Substitutions in a nanobody designed against a glycerol dehydratase reactivase subunit

The target, a Clostridiaceae protein of the glycerol dehydratase reactivase small subunit family: MKTKRPVIKVFVTKTSEAFLKEVLAGIEEEGVLYEVESCEYGSAKDLATIAAAESLLETGIGIDKEFACITICKLPKNSALQSYSCLDNAQLRLAGSNAARIIKGLPLKY

The starting nanobody: QVQLAESGGGLVQPGGSLRLSCSASGGDSKPLYNGWYRQAPGKQRELVASIPFVRKGYTNYADSVKGRFTISRDNVEKRVYLEMNNLKPEDTAVYYCNAIFDDDQYWGQGTQVTVSS

Folding the sequences together gives this model.
Amino acid sequence: MKTKRPVIKVFVTKTSEAFLKEVLAGIEEEGVLYEVESCEYGSAKDLATIAAAESLLETGIGIDKEFACITICKLPKNSALQSYSCLDNAQLRLAGSNAARIIKGLPLKY
Amino acid sequence: QVQLAESGGGLVQPGGSLRLSCSASGGDSKPLYNGWYRQAPGKQRELVASIPFVRKGYTNYADSVKGRFTISRDNVEKRVYLEMNNLKPEDTAVYYCNAIFDDDQYWGQGTQVTVSS
Repeated sequence: MKTKRPVIKVFVTKTSEAFLKEVLAGIEEEGVLYEVESCEYGSAKDLATIAAAESLLETGIGIDKEFACITICKLPKNSALQSYSCLDNAQLRLAGSNAARIIKGLPLKY
Repeated sequence: QVQLAESGGGLVQPGGSLRLSCSASGGDSKPLYNGWYRQAPGKQRELVASIPFVRKGYTNYADSVKGRFTISRDNVEKRVYLEMNNLKPEDTAVYYCNAIFDDDQYWGQGTQVTVSS
């Protein structure tokens, strides 16, 4: 039995933290726990991949200036699912809610 | 094209120590992530230790190896190490080096570690 919490990991660059609120609201709407880590650099896709690798739920969200990305880490290979534009709050909300719905086994929203 | 190569595996007695090394060739960029994974017969490959360089000062360890294993990187030599102390039979596995560079993930071919009396 592991002592780590089963959460979605959300990695965000320092310059992109303004986009967090809407993403986290999406996760919260679906009732899944998360942890946020501020990162020095990285593209949304790379951050999501690294976040998924550190998540007991094998699900990561990465946020940079342009995108919020969801990745599932299934060894020995990773699957990037979707990228969501930071230009659109509805897209940011979907990134959070869809990450949570993957964990719950529910259909993704559009 | 990046290629990863592991070395330092072998047979060791319980309580012993090994130091695994991973070298990268074919690229000049610094990785975003280095990791060591292991796979025992009949089990899935699991994370042992990692350095997500995007997170300042963070290293991550599986609970089963905390306090016994140490991951580190020598940026000059471009090598990643896994120092394994107080080895147990349960640590017997093939150990794989992993790296992520600019949206590309790379794996080594693996090195066998066997802990047996």

The site combines a target helix bearing Asp46, Leu47, Ile50 and Glu54 with strand residues Phe11, Glu37 and Cys39 and loop residues Glu40 and Tyr41. All three of the binder's CDRs touched this partly acidic, partly hydrophobic surface, while its framework residues Tyr37, Arg45 and Trp107 lay against target Leu75.

Nothing here was measured: the structures and the effects on binding are all computed predictions. Each round changed the binder and was compared with the baseline, the best design up to that point. Numbering is sequential along each chain, not by an antibody scheme.

Round 1 changed Pro52 to Tyr in CDR2, and the modelled interface deteriorated sharply. The proline had rested against target Glu54, whereas the variant could not be placed with confidence. A large aromatic ring may be hard to accommodate there.

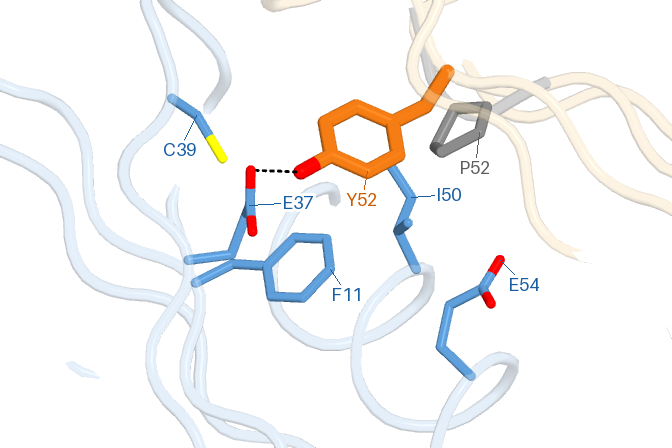
Pro52 to Tyr near target Ile50 and Glu54, with the old side chain gray, the new one orange and target residues blue. These views use one predicted model apiece and draw its polar contacts as dashes; the text goes by what most predictions agree on, which may be fewer bonds.

Round 2 tried Arg55 to Tyr, also in CDR2, with a large deterioration in the modelled interface. Arginine had lain against target Phe11 and formed salt bridges with Glu37 and Glu54. Tyrosine cannot supply that positive charge, which probably explains why no reliable binding mode emerged.

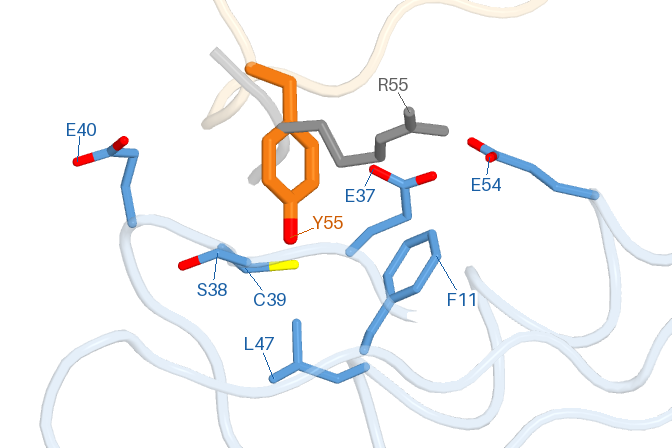
Arg55 to Tyr, overlaid on the baseline pose, with target Phe11, Glu37 and Glu54.

Round 3 paired Leu32 to Gly in CDR1 with Pro52 to Ile. The modelled interface deteriorated badly, leaving the binder's position uncertain. Glycine removed the side chain that had met target Tyr41 and Asp46, and isoleucine put a branched group near Glu54. Either could have been responsible.

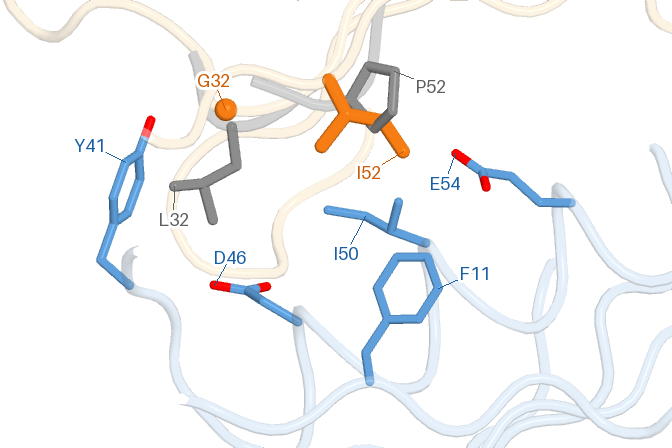
Leu32 to Gly and Pro52 to Ile, overlaid on the baseline pose, with target Tyr41, Asp46 and Glu54.

In round 4, Lys56 to His in CDR2 made the modelled interface deteriorate markedly. Lysine had lain along target Glu40, and its replacement gave no dependable pose. Histidine is shorter and mostly uncharged at neutral pH, so it is plausibly a poorer neighbor for a carboxylate.

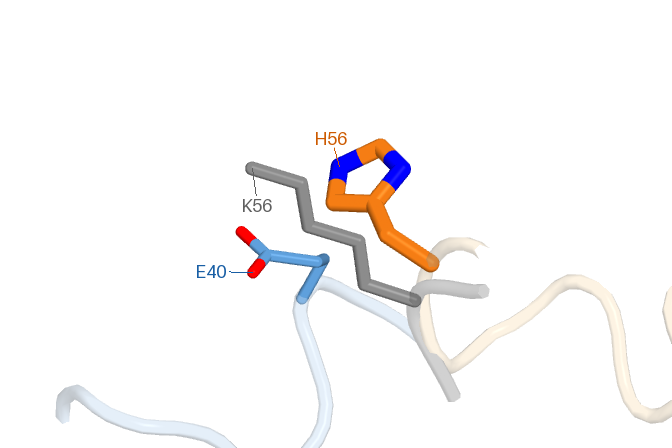
Lys56 to His beside target Glu40.

Round 5 combined Arg55 to Val with Ile100 to His in CDR3, and the modelled interface deteriorated steeply. No convincing complex was found. Valine gave up the salt bridges to target Glu37 and Glu54, while histidine replaced a nonpolar residue that had grazed Asp46, Thr49 and Ile50. The lost charge fits round 2, but the effects could not be separated.

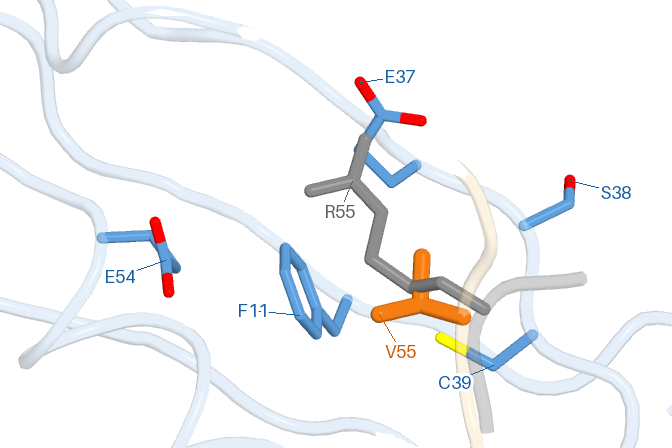
Arg55 to Val with target Phe11, Glu37 and Glu54.

With Lys56 to Asn in round 6, the modelled interface plainly deteriorated. The binder stayed docked, but asparagine only brushed target Glu40, where lysine had made close contact. As with histidine, the missing length and charge seem the likely cause.

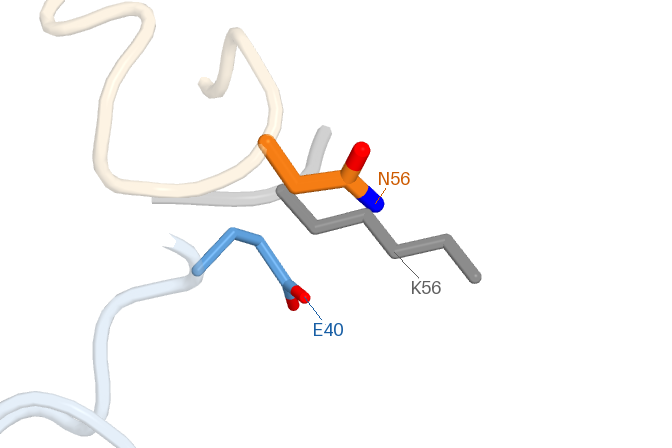
Lys56 to Asn beside target Glu40.

Round 7 introduced Leu32 to Ile, Pro52 to Thr and, in CDR3, Asp103 to Glu. The modelled interface deteriorated greatly, with no trustworthy pose. Asp103 had hydrogen bonded to target Ser43, touched Lys45 and made a backbone hydrogen bond with Asp46. Glutamate kept a negative charge near Asp46 on a longer side chain, and the other substitutions added branching next to the backbone. None could be singled out.

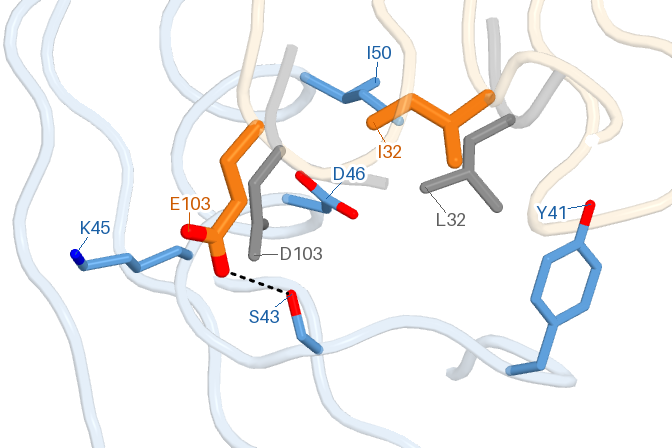
Asp103 to Glu and Leu32 to Ile with target Tyr41, Ser43, Lys45 and Asp46.

Round 8 swapped Phe53 to Leu in CDR2, and the modelled interface was essentially unchanged. Both side chains only skimmed target Tyr41, suggesting that the ring contributed little. Binder Tyr33 and Ser50 picked up contacts with target Glu54, to no net benefit, and the starting design remained the baseline.

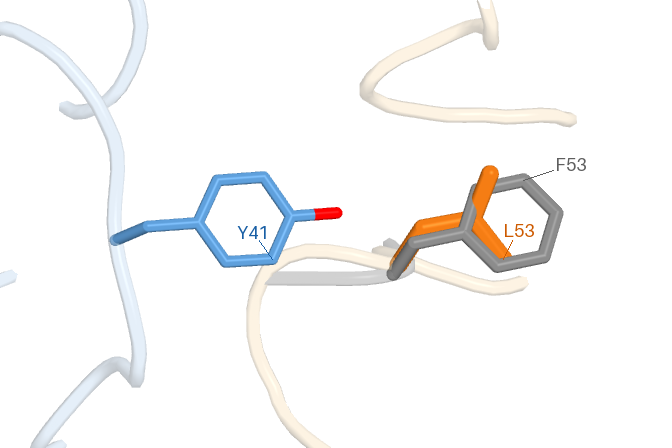
Phe53 to Leu next to target Tyr41.

Round 9 changed Asp104 to Asn in CDR3, and the modelled interface improved. The aspartate had made no consistent contact, and asparagine only just reached target Asp46, so direct contacts explain little. The likelier reason is electrostatic: binder Asp102, Asp103 and Asp104 formed an acidic cluster near Asp46, and the amide removed some of that charge with little change in shape. Asn104 was carried into the baseline.

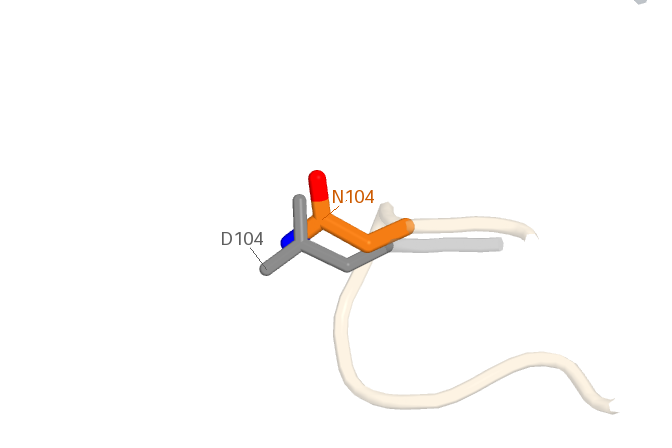
Asp104 to Asn, with no target residue close enough to be drawn.

Tyr33 to His in CDR1, the substitution in round 10, brought a severe deterioration of the modelled interface. Tyrosine had sat against target Ile50, while the histidine variant had no well-defined placement. A smaller, more polar ring probably covers that hydrophobic side chain less well.

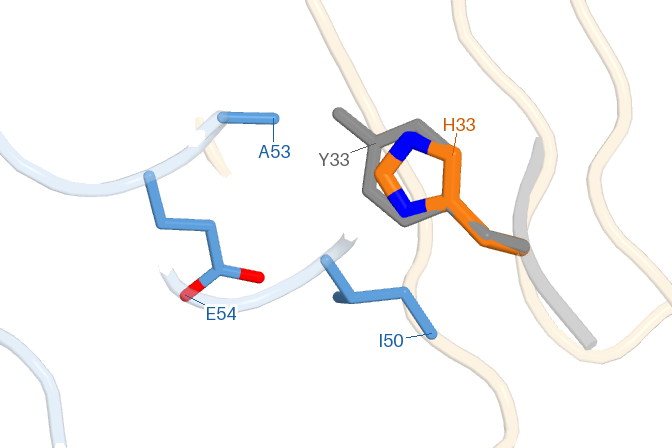
Tyr33 to His facing target Ile50, Ala53 and Glu54.

Round 11 tested Val54 to Leu in CDR2. The modelled interface deteriorated heavily, and the pose became unreliable. Valine had nestled among target Phe11, Cys39, Tyr41, Leu47 and Ile50, with its backbone hydrogen bonded to that of Glu40. Leucine is also hydrophobic, so the result suggests a snug pocket with little room for a longer side chain.

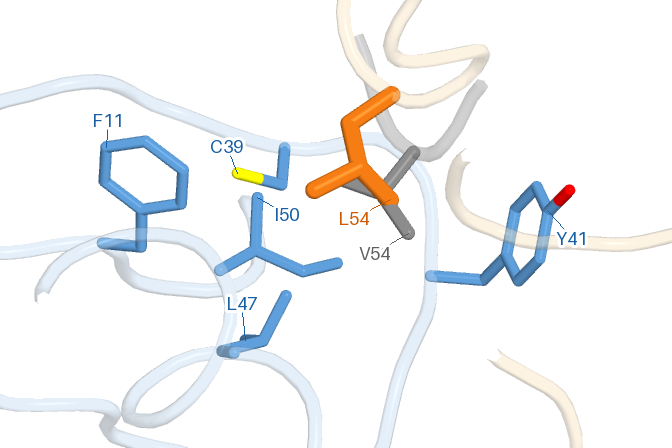
Val54 to Leu among target Phe11, Cys39, Tyr41, Leu47 and Ile50.

Round 12 made Phe53 to Arg, Val54 to Arg and Ile100 to Val together, and the modelled interface deteriorated drastically. In this baseline, Phe53 made a backbone hydrogen bond with target Tyr41, and Ile100 pressed against Ile50. The variant did not dock convincingly. A long, charged arginine in the valine's pocket is an obvious suspect, though it was not tested alone.

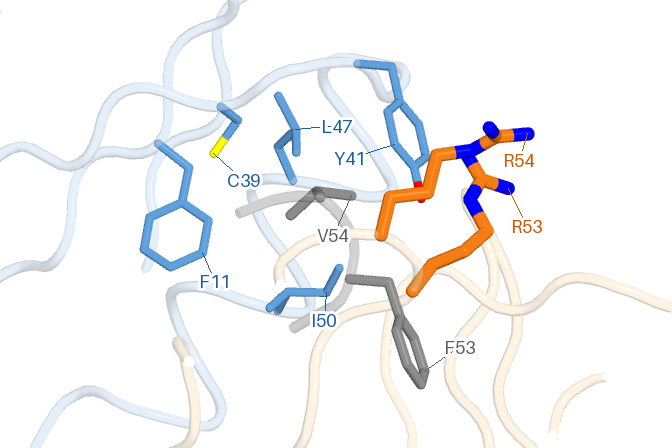
Val54 to Arg and Phe53 to Arg, overlaid on the baseline pose, with target Phe11, Tyr41 and Leu47.

In round 13, Leu32 to Arg caused the modelled interface to deteriorate sharply. Leucine had rested on target Asp46, and although arginine might seem a natural partner for it, no credible pose resulted. The position may need compact nonpolar packing more than an opposite charge.

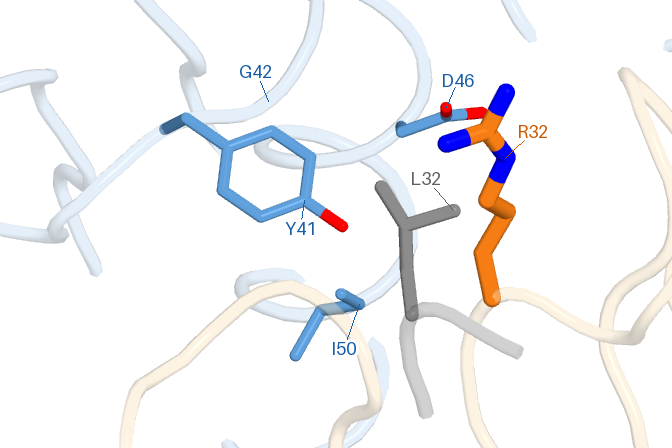
Leu32 to Arg near target Tyr41, Asp46 and Ile50.

Round 14 joined Phe53 to Ile with Asp103 to Val, for a large deterioration of the modelled interface and an uncertain pose. The original residues had made backbone hydrogen bonds with target Tyr41 and Asp46, respectively. Both replacements are beta-branched and might disfavor the loop shapes those bonds need. Removing the charge at 103 was not enough in this combination.

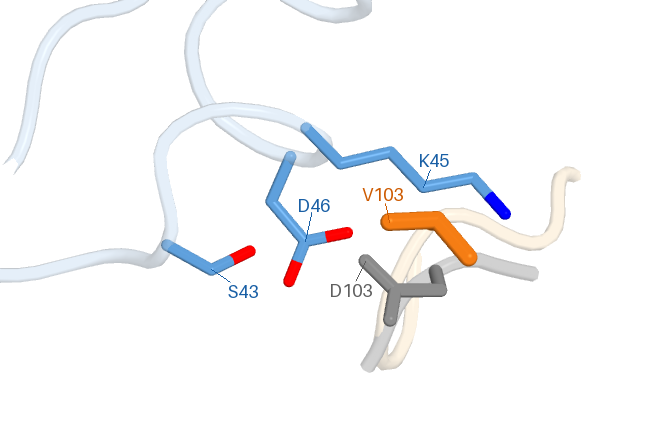
Asp103 to Val, overlaid on the baseline pose, with target Ser43, Lys45 and Asp46.

Round 15 took Ile100 to Val by itself, and the modelled interface deteriorated greatly. Valine is only one carbon smaller, yet the binder no longer settled into a reliable position, perhaps because that carbon was needed to reach target Ile50. This substitution alone could therefore have accounted for round 12.

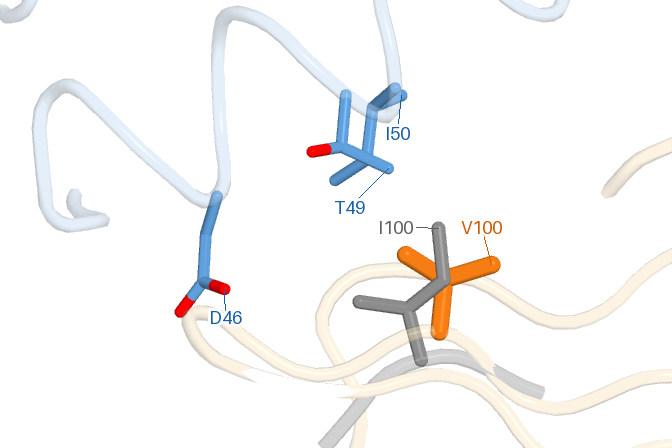
Ile100 to Val, overlaid on the baseline pose, with target Asp46, Thr49 and Ile50.

Round 16 combined Tyr33 to Trp with Asp103 to Gly, and the modelled interface improved. Tryptophan kept the contact with target Ile50, extended it to Ala53 and hydrogen bonded to Glu54, as suits a broad ring with an NH donor. Glycine gave up the packing on target Lys45 but removed a negative charge beside Asp46, and its backbone hydrogen bonded to Asp46 and Thr49. Either or both may have helped, and both entered the baseline.

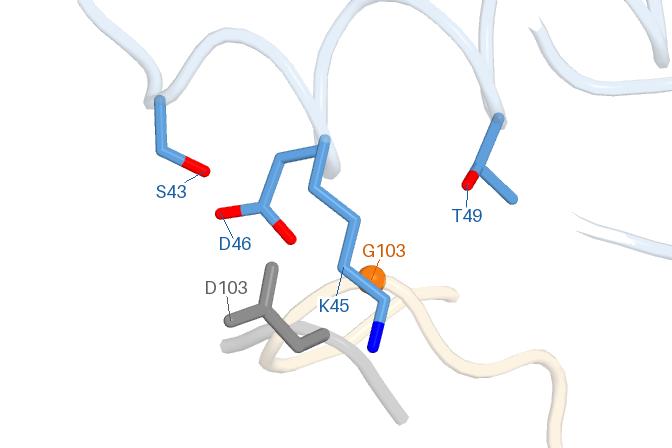
Asp103 to Gly with target Ser43, Lys45, Asp46 and Thr49.

Round 17 brought Leu32 to Asp and Pro52 to Arg, and the modelled interface deteriorated badly. Leucine had been against target Tyr41 and Asp46, with proline lightly touching Ile50 and Glu54. The variant lacked a dependable pose. Aspartate could be repelled by Asp46 and arginine could be too bulky, but the pair left the cause open.

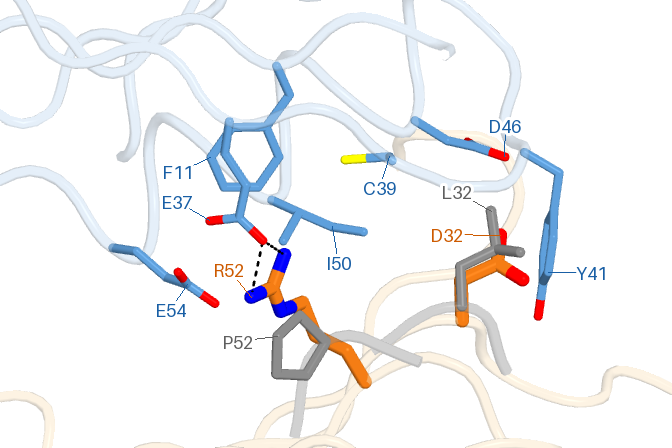
Pro52 to Arg and Leu32 to Asp with target Tyr41, Asp46, Ile50 and Glu54.

Round 18 changed Lys56 to Gly, and the modelled interface deteriorated markedly, with no secure placement. Lysine only grazed target Glu40 in this baseline, so lost packing hardly explains it. Like histidine and asparagine, glycine removed the positive charge, and it may also have loosened the loop.

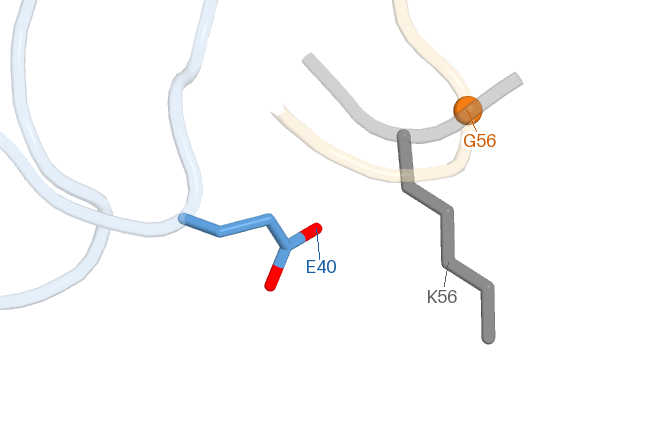
Lys56 to Gly, overlaid on the baseline pose, beside target Glu40.

Round 19 introduced Pro31 to Ala in CDR1, along with Pro52 to Asn and Phe53 to Leu. The modelled interface improved. Asparagine hydrogen bonded to target Glu54, which proline had only brushed. Position 31 made no consistent contact before or after, and position 53 still skimmed target Tyr41. Binder Lys56 gained a salt bridge with target Glu40, though it also came near Lys14, and binder Asn60 lost a hydrogen bond to Glu54. Phe53 to Leu had been neutral earlier, making Asn52 an appealing explanation, but removing the prolines could also have reshaped the loops. All three were kept.

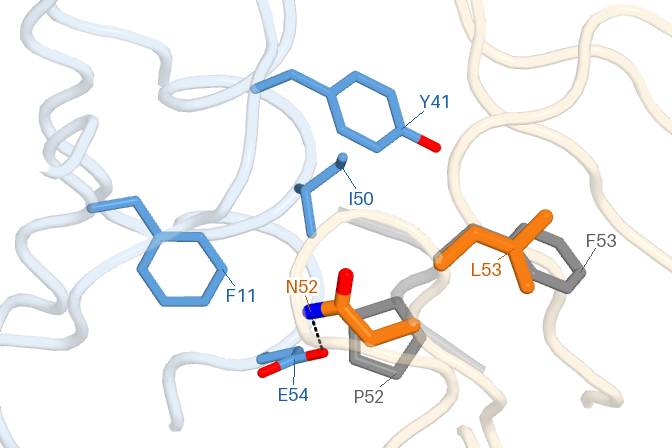
Pro52 to Asn and Phe53 to Leu with target Tyr41, Ile50 and Glu54.

That design was the best overall, with a confidently modelled interface predicted to be far better than the starting one. It carried Ala31, Trp33, Asn52, Leu53, Gly103 and Asn104.

Its sequence: QVQLAESGGGLVQPGGSLRLSCSASGGDSKALWNGWYRQAPGKQRELVASINLVRKGYTNYADSVKGRFTISRDNVEKRVYLEMNNLKPEDTAVYYCNAIFDGNQYWGQGTQVTVSS

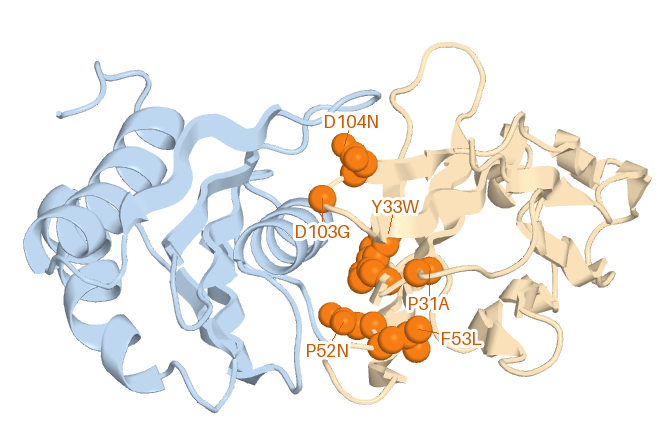
The whole final complex, with the target pale blue, the binder pale orange and side chains that differ from the start as orange spheres.

Against this target, the predictions favor closely fitted hydrophobic contacts bordered by partners for its acidic residues. Binder Val54 fits against target Cys39, Tyr41 and Leu47 while pairing with the backbone of Glu40. Leu32 covers target Tyr41 and Asp46, and Ile100 and a large aromatic at 33 cover Ile50. The unvaried framework residues Tyr37, Arg45 and Trp107 stay on target Leu75.

Around that core, the models favor long, positive side chains at binder 55 and 56, facing target Glu37 and Glu40. Hydrogen bond donors at 33 and 52 suit target Glu54, although Trp33 and Asn52 each arrived with other substitutions. Near target Asp46, they favor a less acidic CDR3 that binds through its backbone, with Asn104 the best-supported example. Position 53 accepts phenylalanine or leucine.

The changes to avoid, by these predictions, are enlarging Val54, trimming Ile100, putting a small polar ring at 33, a bulky ring at 52 or a charge at 32, and removing the positive charge from 55 or 56.